Engineer: The surface to be covered is a patch of helices and connecting loops on a bromodomain-containing protein from flowering plants. The binder is a 73-residue minibinder.

Target sequence: MDVPVLDVLNVPTVSGYNNVEEVEGYQHLVDELSLKIEELEQKMIEVEQFNSSTSKKHLKASKGSSNSKDKDKEKHIPSLNKQQQEASKREAAAAKRMHDLMRQFGTILSQITRHKWAWPFMQPVDVEGLGLHDYYEVIDKPMDFNTIKNQMEANDGTRYKNVRQICGDVRLIFKNAMKYNEERSNVHVMAKTLLKKFEEKWLQFLPKVIEEEKRREEEEAEAQMNIQLVYEAAHNKMARDINNELHELDLHLEELREMVVQKCRFDLYFKLCIF

Starting binder: MEEFEEISSSEAYELGYKLLRENPADDVNFDDDDDDFDDDDDFTLAFEIEADDYYYYFYYTEDGFKALRRKLS

Computed backbone of the complex, before any changes:
Amino acid sequence: MDVPVLDVLNVPTVSGYNNVEEVEGYQHLVDELSLKIEELEQKMIEVEQFNSSTSKKHLKASKGSSNSKDKDKEKHIPSLNKQQQEASKREAAAAKRMHDLMRQFGTILSQITRHKWAWPFMQPVDVEGLGLHDYYEVIDKPMDFNTIKNQMEANDGTRYKNVRQICGDVRLIFKNAMKYNEERSNVHVMAKTLLKKFEEKWLQFLPKVIEEEKRREEEEAEAQMNIQLVYEAAHNKMARDINNELHELDLHLEELREMVVQKCRFDLYFKLCIF
Amino acid sequence: MEEFEEISSSEAYELGYKLLRENPADDVNFDDDDDDFDDDDDFTLAFEIEADDYYYYFYYTEDGFKALRRKLS
Repeated sequence: MDVPVLDVLNVPTVSGYNNVEEVEGYQHLVDELSLKIEELEQKMIEVEQFNSSTSKKHLKASKGSSNSKDKDKEKHIPSLNKQQQEASKREAAAAKRMHDLMRQFGTILSQITRHKWAWPFMQPVDVEGLGLHDYYEVIDKPMDFNTIKNQMEANDGTRYKNVRQICGDVRLIFKNAMKYNEERSNVHVMAKTLLKKFEEKWLQFLPKVIEEEKRREEEEAEAQMNIQLVYEAAHNKMARDINNELHELDLHLEELREMVVQKCRFDLYFKLCIF
Repeated sequence: MEEFEEISSSEAYELGYKLLRENPADDVNFDDDDDDFDDDDDFTLAFEIEADDYYYYFYYTEDGFKALRRKLS
């Protein structure tokens, strides 16, 4: 042993025998931190790519405020719970408005079906009982008012989504009858007359349908914009948090490297001073 | 005394449809100006028609679509 044993025993944390294990331990920690830094840098690239693609639509010049108090200004964006609660209230209100439109359309249906000439159209055409052997060759989709009423009240996923779908099926009732029956026949004339009466009532109702469709488009656009703002705020916070963690890891890594350099310098100085 | 035969509700729709299909539209009065439905009536006459040796009446009640006929003298 060229090194005095007393120095090794009196300073048990640093010896020539322990220096290899201690340097290897530091190198292992440096490798571990370097891998974590690489992981965080990859996450930052992903966050920056998300922010770039979302900000192409709207230029926000808040990039230079990474050290700013922008966190406080983000309080204008409603909390996630409040947005979910307001979205639920809007959807409940829209469902009530849709139910009211369906009820008003139901009034139109009642007026048409109470007409003295509506009876041939109230139930599916009895093809077999009436001997209409070519009916299904001419008519692709049979329709009647009872089928419509059943579908308006259905609970099995076949319920109409809007009044325009119902309007289309009402027209189909009369157009089927006009297609299958010759123009001067009784059933054709009855269907043509009822279709005319229905279209007149539909035209008076249509402005309410258009107004609600426009309101829904505006509500969906606003909801989508609010979701986008929440996403952007969350990603901006994530980018700030990642930058802060990267900075702390870089400082820790530099500190470890300085400790290794200082340790090697002591070993050399100690060896030189003993000789 | 004229005697009316009641046609069952299950037969009235089929017979009414068949009679309308087999007879020309010119024989049926289609007054289409009555948008005003009168809810006070116990029944609503849908149509009437003379066919073969019978006169037919087709109408609505609370119990559904029905028909009567009488033999022509």

Analyst: All structures and binding effects here are predictions, not measurements. The starting binder is the current lead until a mutant outperforms it.

Engineer: Should Tyr13→Trp, in the binder's first helix, be avoided?

Analyst: Not necessarily; it's predicted to be neutral. Neither version has a reliable placement on the target, so the larger ring has no contacts to judge.

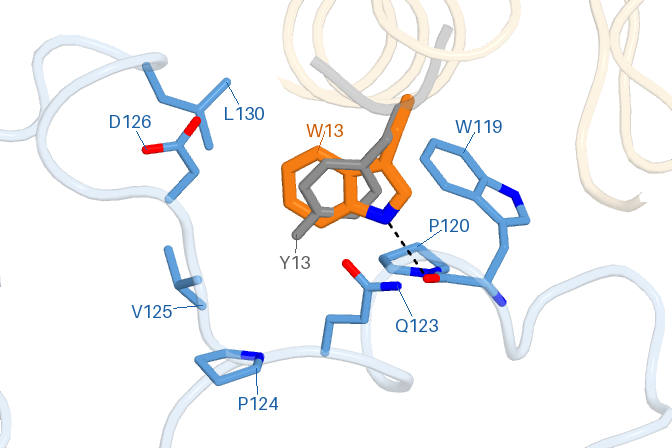
Tyr13→Trp near target Trp119, Pro120 and Gln123, with the old side chain gray, the new one orange and target residues blue. Each close-up shows one of several predicted models, with close polar atoms joined by dashes; the description keeps to bonds found in a majority of the models.

Engineer: Claim: Leu20→Trp/Tyr60→His, in the first helix and second strand, binds better than the current lead. Agree or disagree?

Analyst: Disagree; predicted binding is about equal. Position 20 gains bulk and position 60 a smaller, more polar ring, but the binder's position stays uncertain.

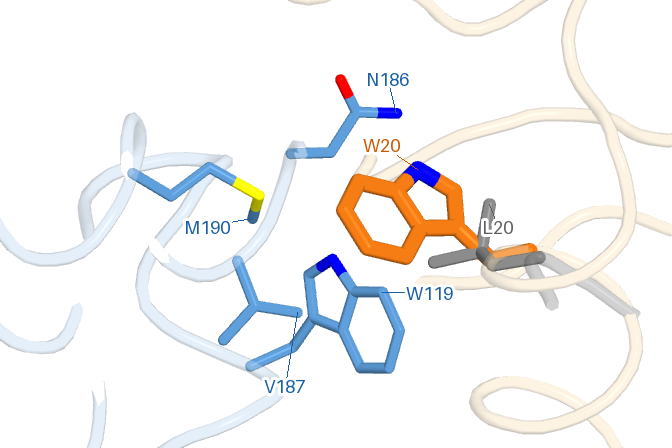
Leu20→Trp with target Trp119, Asn186 and Met190.

Engineer: What verdict would you give Asp31→Ala, in a loop?

Analyst: Neutral; computed binding is flat. Removing one charge from this very acidic loop still yields no dependable docking.

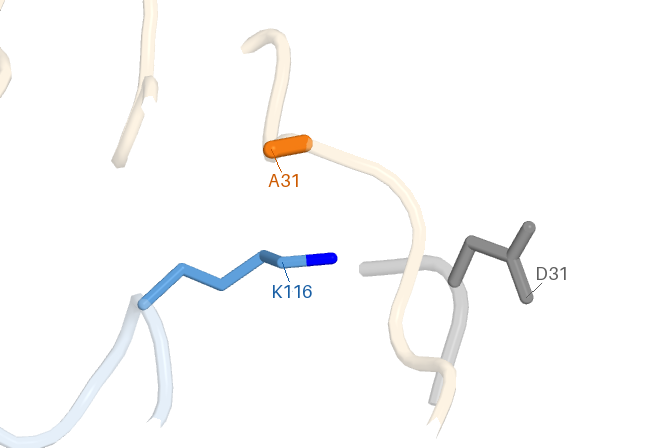
Asp31→Ala with target Lys116.

Engineer: How does Tyr17→Ala/Ala25→Val alter the interaction?

Analyst: The predicted interaction is diminished. The first helix loses an aromatic ring and a loop gains a branched side chain. With no trustworthy model of the complex, I can't blame either.

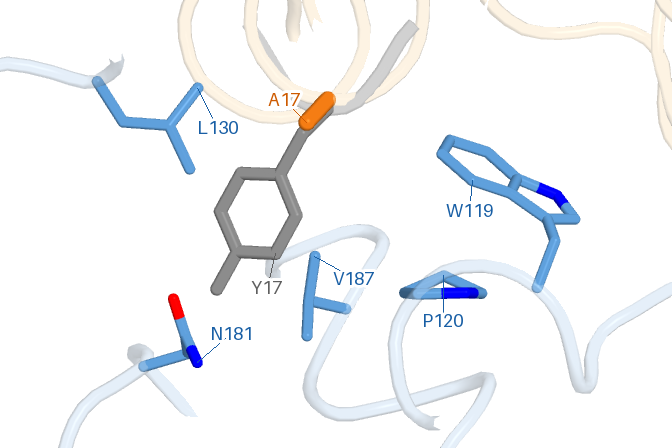
Tyr17→Ala with target Trp119, Pro120 and Leu130.

Engineer: Does Phe37→Gln make a better or a worse binder?

Analyst: Neither; it stays comparable in the predictions. This loop position turns from aromatic to polar, and the placement remains unresolved.

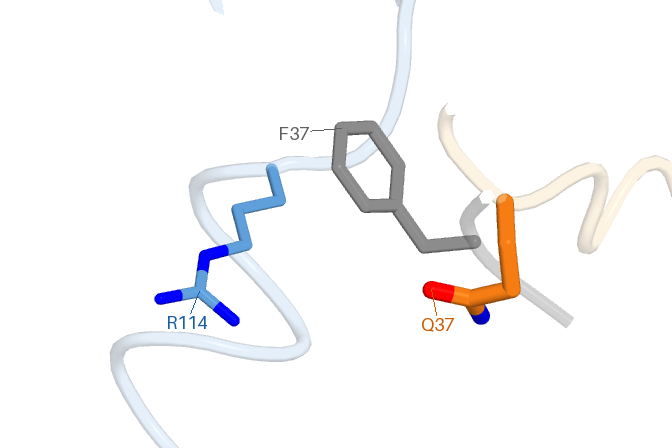
Phe37→Gln with target Arg114.

Engineer: Should Leu20→Glu/Phe37→Pro be avoided?

Analyst: Yes, predicted binding drops. Glutamate replaces a hydrophobic group with a charge, and proline constrains the loop. Either could be costly, and there are no reliable contacts to decide between them.

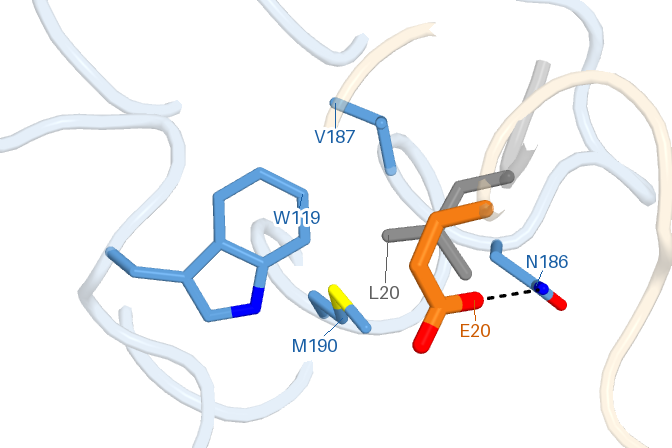
Leu20→Glu with target Trp119, Val187 and Met190.

Engineer: Claim: Leu20→Thr alone improves on the current lead. Agree?

Analyst: Disagree; it's predicted to bind worse. The docking is still uncertain, but position 20 may prefer a large hydrophobic residue, since the mutant with tryptophan holds level while those with threonine or glutamate fall.

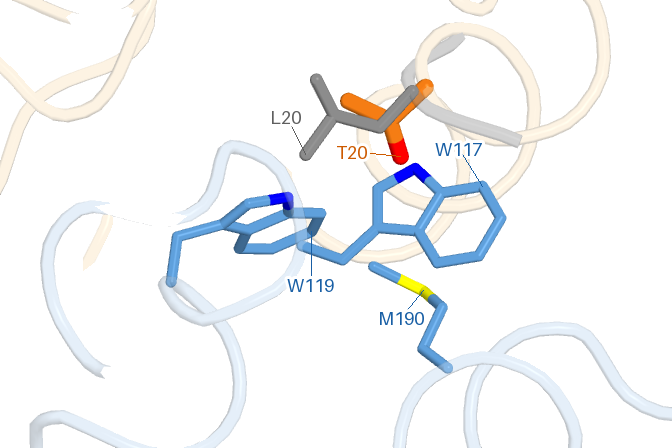
Leu20→Thr with target Trp117, Trp119 and Met190.

Engineer: What is your verdict on Tyr17→Arg?

Analyst: Unfavourable; computed binding goes down. No firm contacts explain it, though both mutants lacking Tyr17 fare worse, which suggests its ring is useful.

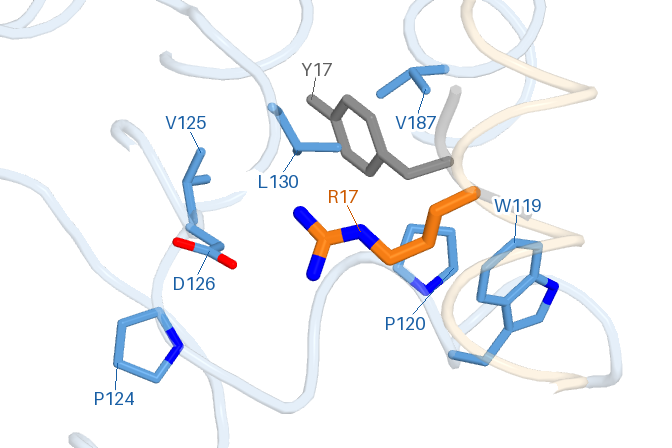
Tyr17→Arg with target Trp119, Pro120 and Leu130.

Engineer: State how Glu14→Leu, in the first helix, alters the interaction.

Analyst: The predicted interaction is enhanced, and this mutant becomes the current lead. The binder now takes a defined position, with Leu14 resting against target Gly129 and Leu130. That nonpolar spot plausibly suits leucine better than a carboxylate, which is costly to strip of water.

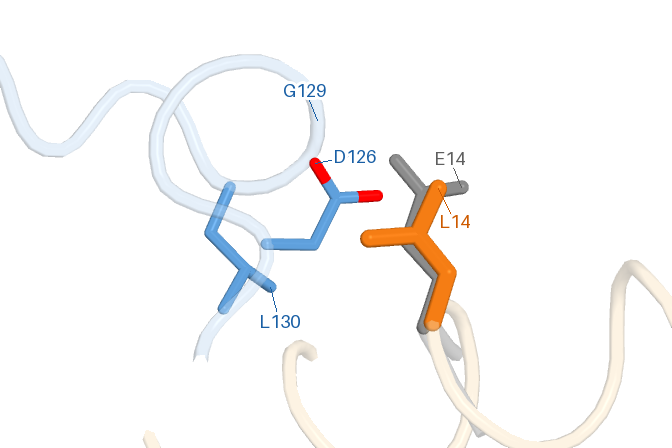
Glu14→Leu with target Asp126, Gly129 and Leu130.

Engineer: Is the binder better or worse with Lys18→Arg, one turn along?

Analyst: Neither; predicted binding stays comparable, so Lys18 stays. Both side chains hydrogen-bond to the backbone of target Gly129, which may be why they are interchangeable. Arginine gives up lysine's packing against target Leu130, and binder Val28 loses touch with target Asn186, at no evident cost.

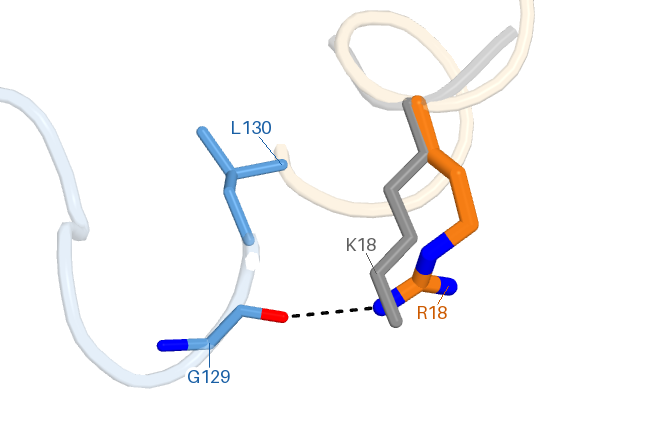
Lys18→Arg with target Gly129 and Leu130.

Engineer: Should Ala25→Ile be avoided?

Analyst: No, it boosts predicted binding and joins Leu14 in the current lead. Ala25 makes a backbone hydrogen bond to target Asn186, whereas isoleucine lies against target Asn186 and Val189, probably covering surface that a methyl cannot reach. Elsewhere, binder Asp31 gains a backbone hydrogen bond to target Lys116, and binder Phe37 leaves target Arg114.

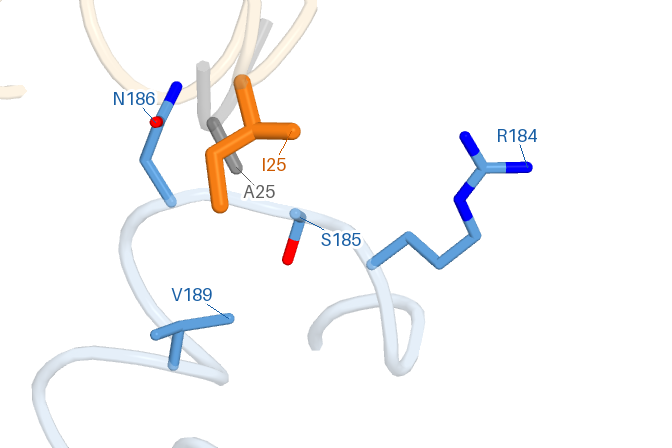
Ala25→Ile with target Asn186 and Val189.

Engineer: Claim: Phe37→Thr beats the current lead. Agree or disagree?

Analyst: Disagree; it's computed to be about equal and isn't kept. Phe37 lies against target Gln111, Ile112, His115, Lys197 and Lys201, while threonine makes no lasting contact. As with glutamine earlier, the ring seems dispensable, however extensive its contacts look.

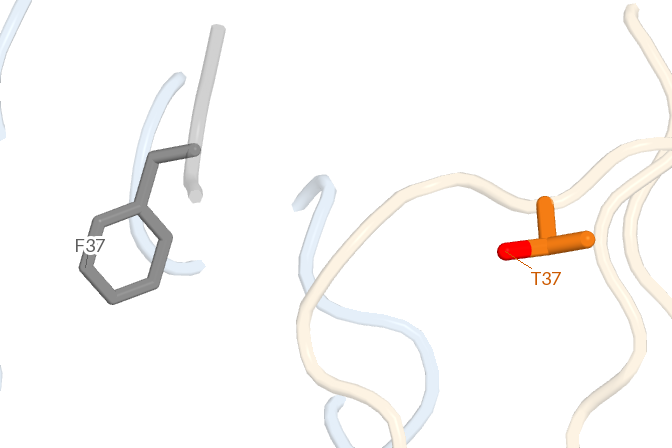
Phe37→Thr, with no target residue near enough to be drawn.

Engineer: What verdict would you give Asp31→Ala/Tyr60→Arg?

Analyst: Favourable; predicted binding goes up, and both enter the current lead. Ala31 loses the salt bridge to target Lys116 but keeps the backbone hydrogen bond and packing. Tyr60 has no persistent partner, whereas Arg60 hydrogen-bonds to the backbone of target Thr113 and lies along target Trp119 and Met122, a role suited to its long stem and polar tip.

Binder Tyr13 also gains hydrogen bonds to target Trp119, Pro120 and Gln123, while binder Tyr17 loses target Val187, and binder Leu20 and Phe30 stop packing on target Asn186. Asp31→Ala alone was neutral, but in a binder with no defined placement, so the credit stays with the pair.

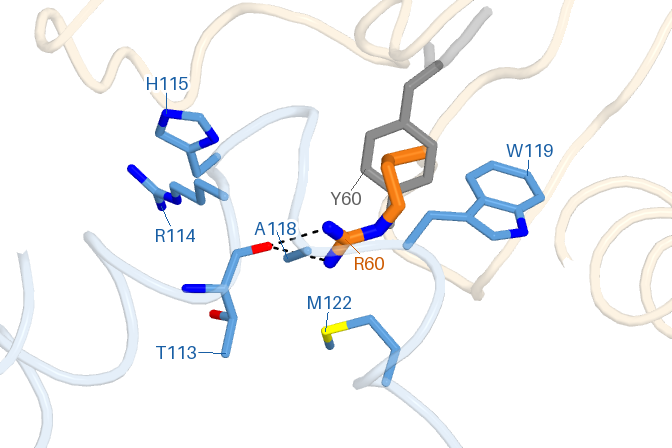
Tyr60→Arg with target Thr113, Trp119 and Met122.

Engineer: How does Ala31→Arg/Arg60→Leu alter the interaction?

Analyst: Predicted binding is essentially unaltered, so the current lead stands. Arg31 loses hold of target Lys116, and Leu60 packs against that lysine in place of Arg60's partners. Binder Tyr13 loses its new hydrogen bonds, but binder Tyr17 now meets target Trp119 and Val187, and binder Leu20 returns to target Asn186. That packing may offset the losses, so Arg60 doesn't look indispensable.

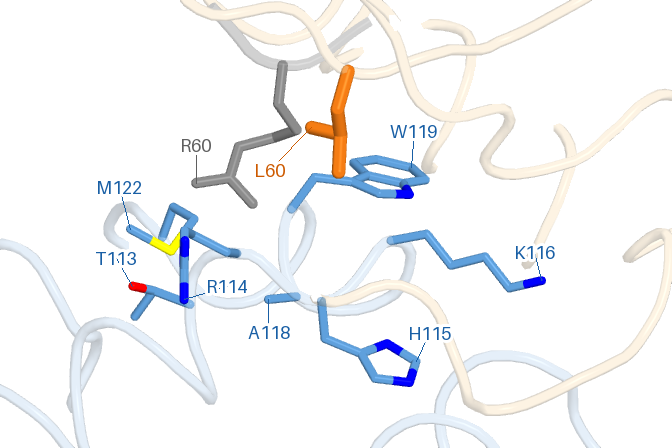
Arg60→Leu with target Thr113, Lys116, Trp119 and Met122.

Engineer: Does Asp34→Lys/Asp36→Ile, in the acidic loop, give a better or a worse binder?

Analyst: A better binder, by prediction, and it becomes the current lead. Asp34 only grazes target Lys116 and Asp36 has no regular partner; their replacements merely brush target Arg114. Binder Asp63 gains a salt bridge to target Lys149, and binder Asp33 loses a hydrogen bond to target His115. Direct contacts hardly explain the gain, though less crowding of negative charge might let the loop settle differently.

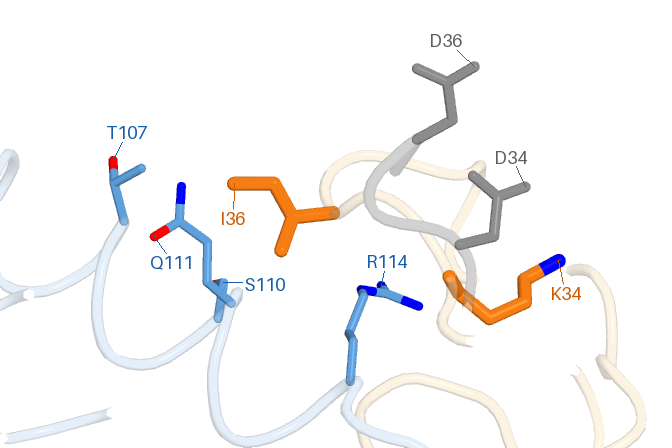
Asp34→Lys/Asp36→Ile with target Ser110, Gln111 and Arg114.

Engineer: Should Phe30→Leu/Phe43→Met, both in loops, be avoided?

Analyst: Yes, predicted binding drops. Phe30 packs against target Lys116, Trp117 and Met190, but leucine reaches only the lysine. Position 43 has no stable contact either way. Binder Arg60 loses target Met122 and the Asp63 salt bridge breaks, while binder Leu20 picks up target Met190 and binder Arg21 reaches target Leu130 and Val187. The lost ring at position 30 is the likelier cause, though the two mutations aren't separated.

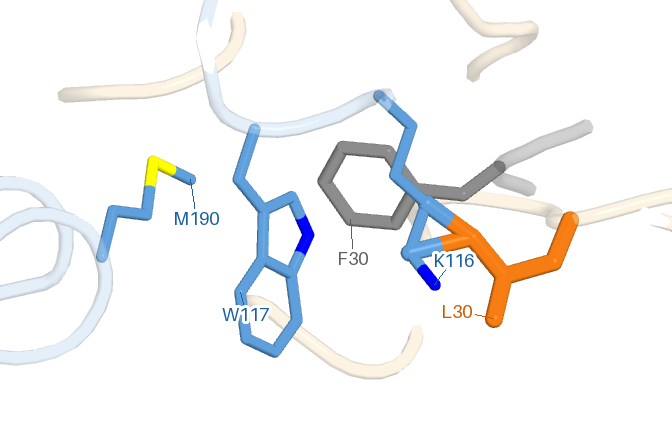
Phe30→Leu with target Lys116, Trp117 and Met190.

Engineer: Which design is best overall?

Analyst: The one carrying Glu14→Leu/Ala25→Ile/Asp31→Ala/Asp34→Lys/Asp36→Ile/Tyr60→Arg. It is predicted to bind far better than the start, with a confidently modelled interface.

Final binder: MEEFEEISSSEAYLLGYKLLRENPIDDVNFADDKDIFDDDDDFTLAFEIEADDYYYYFYRTEDGFKALRRKLS

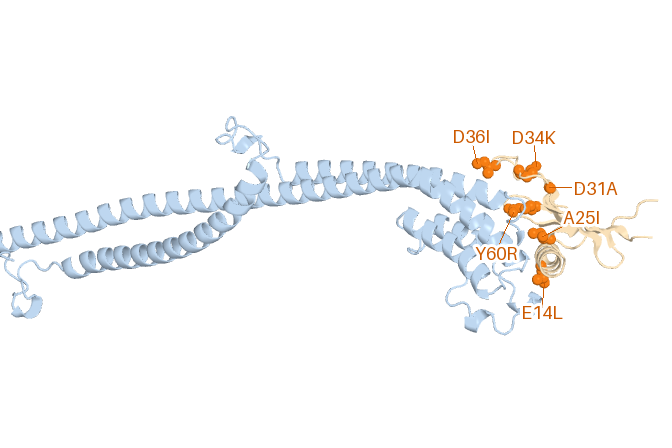
The whole final complex, with the target pale blue, the binder pale orange and side chains that differ from the start as orange spheres.

Engineer: What does this target want from a binder?

Analyst: The predictions favor hydrophobic cover centred on target Trp119, supplied by binder Tyr13, Leu20, Ala46, Phe47, Phe58, Phe65 and the stem of Arg60. Around it, they favor leucine at binder position 14 and tyrosine at 17 against target Leu130, isoleucine at 25 beside target Trp117 and Asn186, and probably an aromatic ring at 30 against target Trp117 and Met190.

Polar contacts complete the modelled interface. Binder Tyr13, Asp33 and Arg60 hydrogen-bond to the target's backbone, and binder Glu62 and Asp63 pair with target Arg114 and Lys149, although the worth of each alone is unknown. The predictions argue against glutamate at binder position 14, losing the ring at 17, and small polar or acidic residues at 20. They also lean away from keeping the loop's full run of aspartates, while position 37 accepts glutamine or threonine with little effect.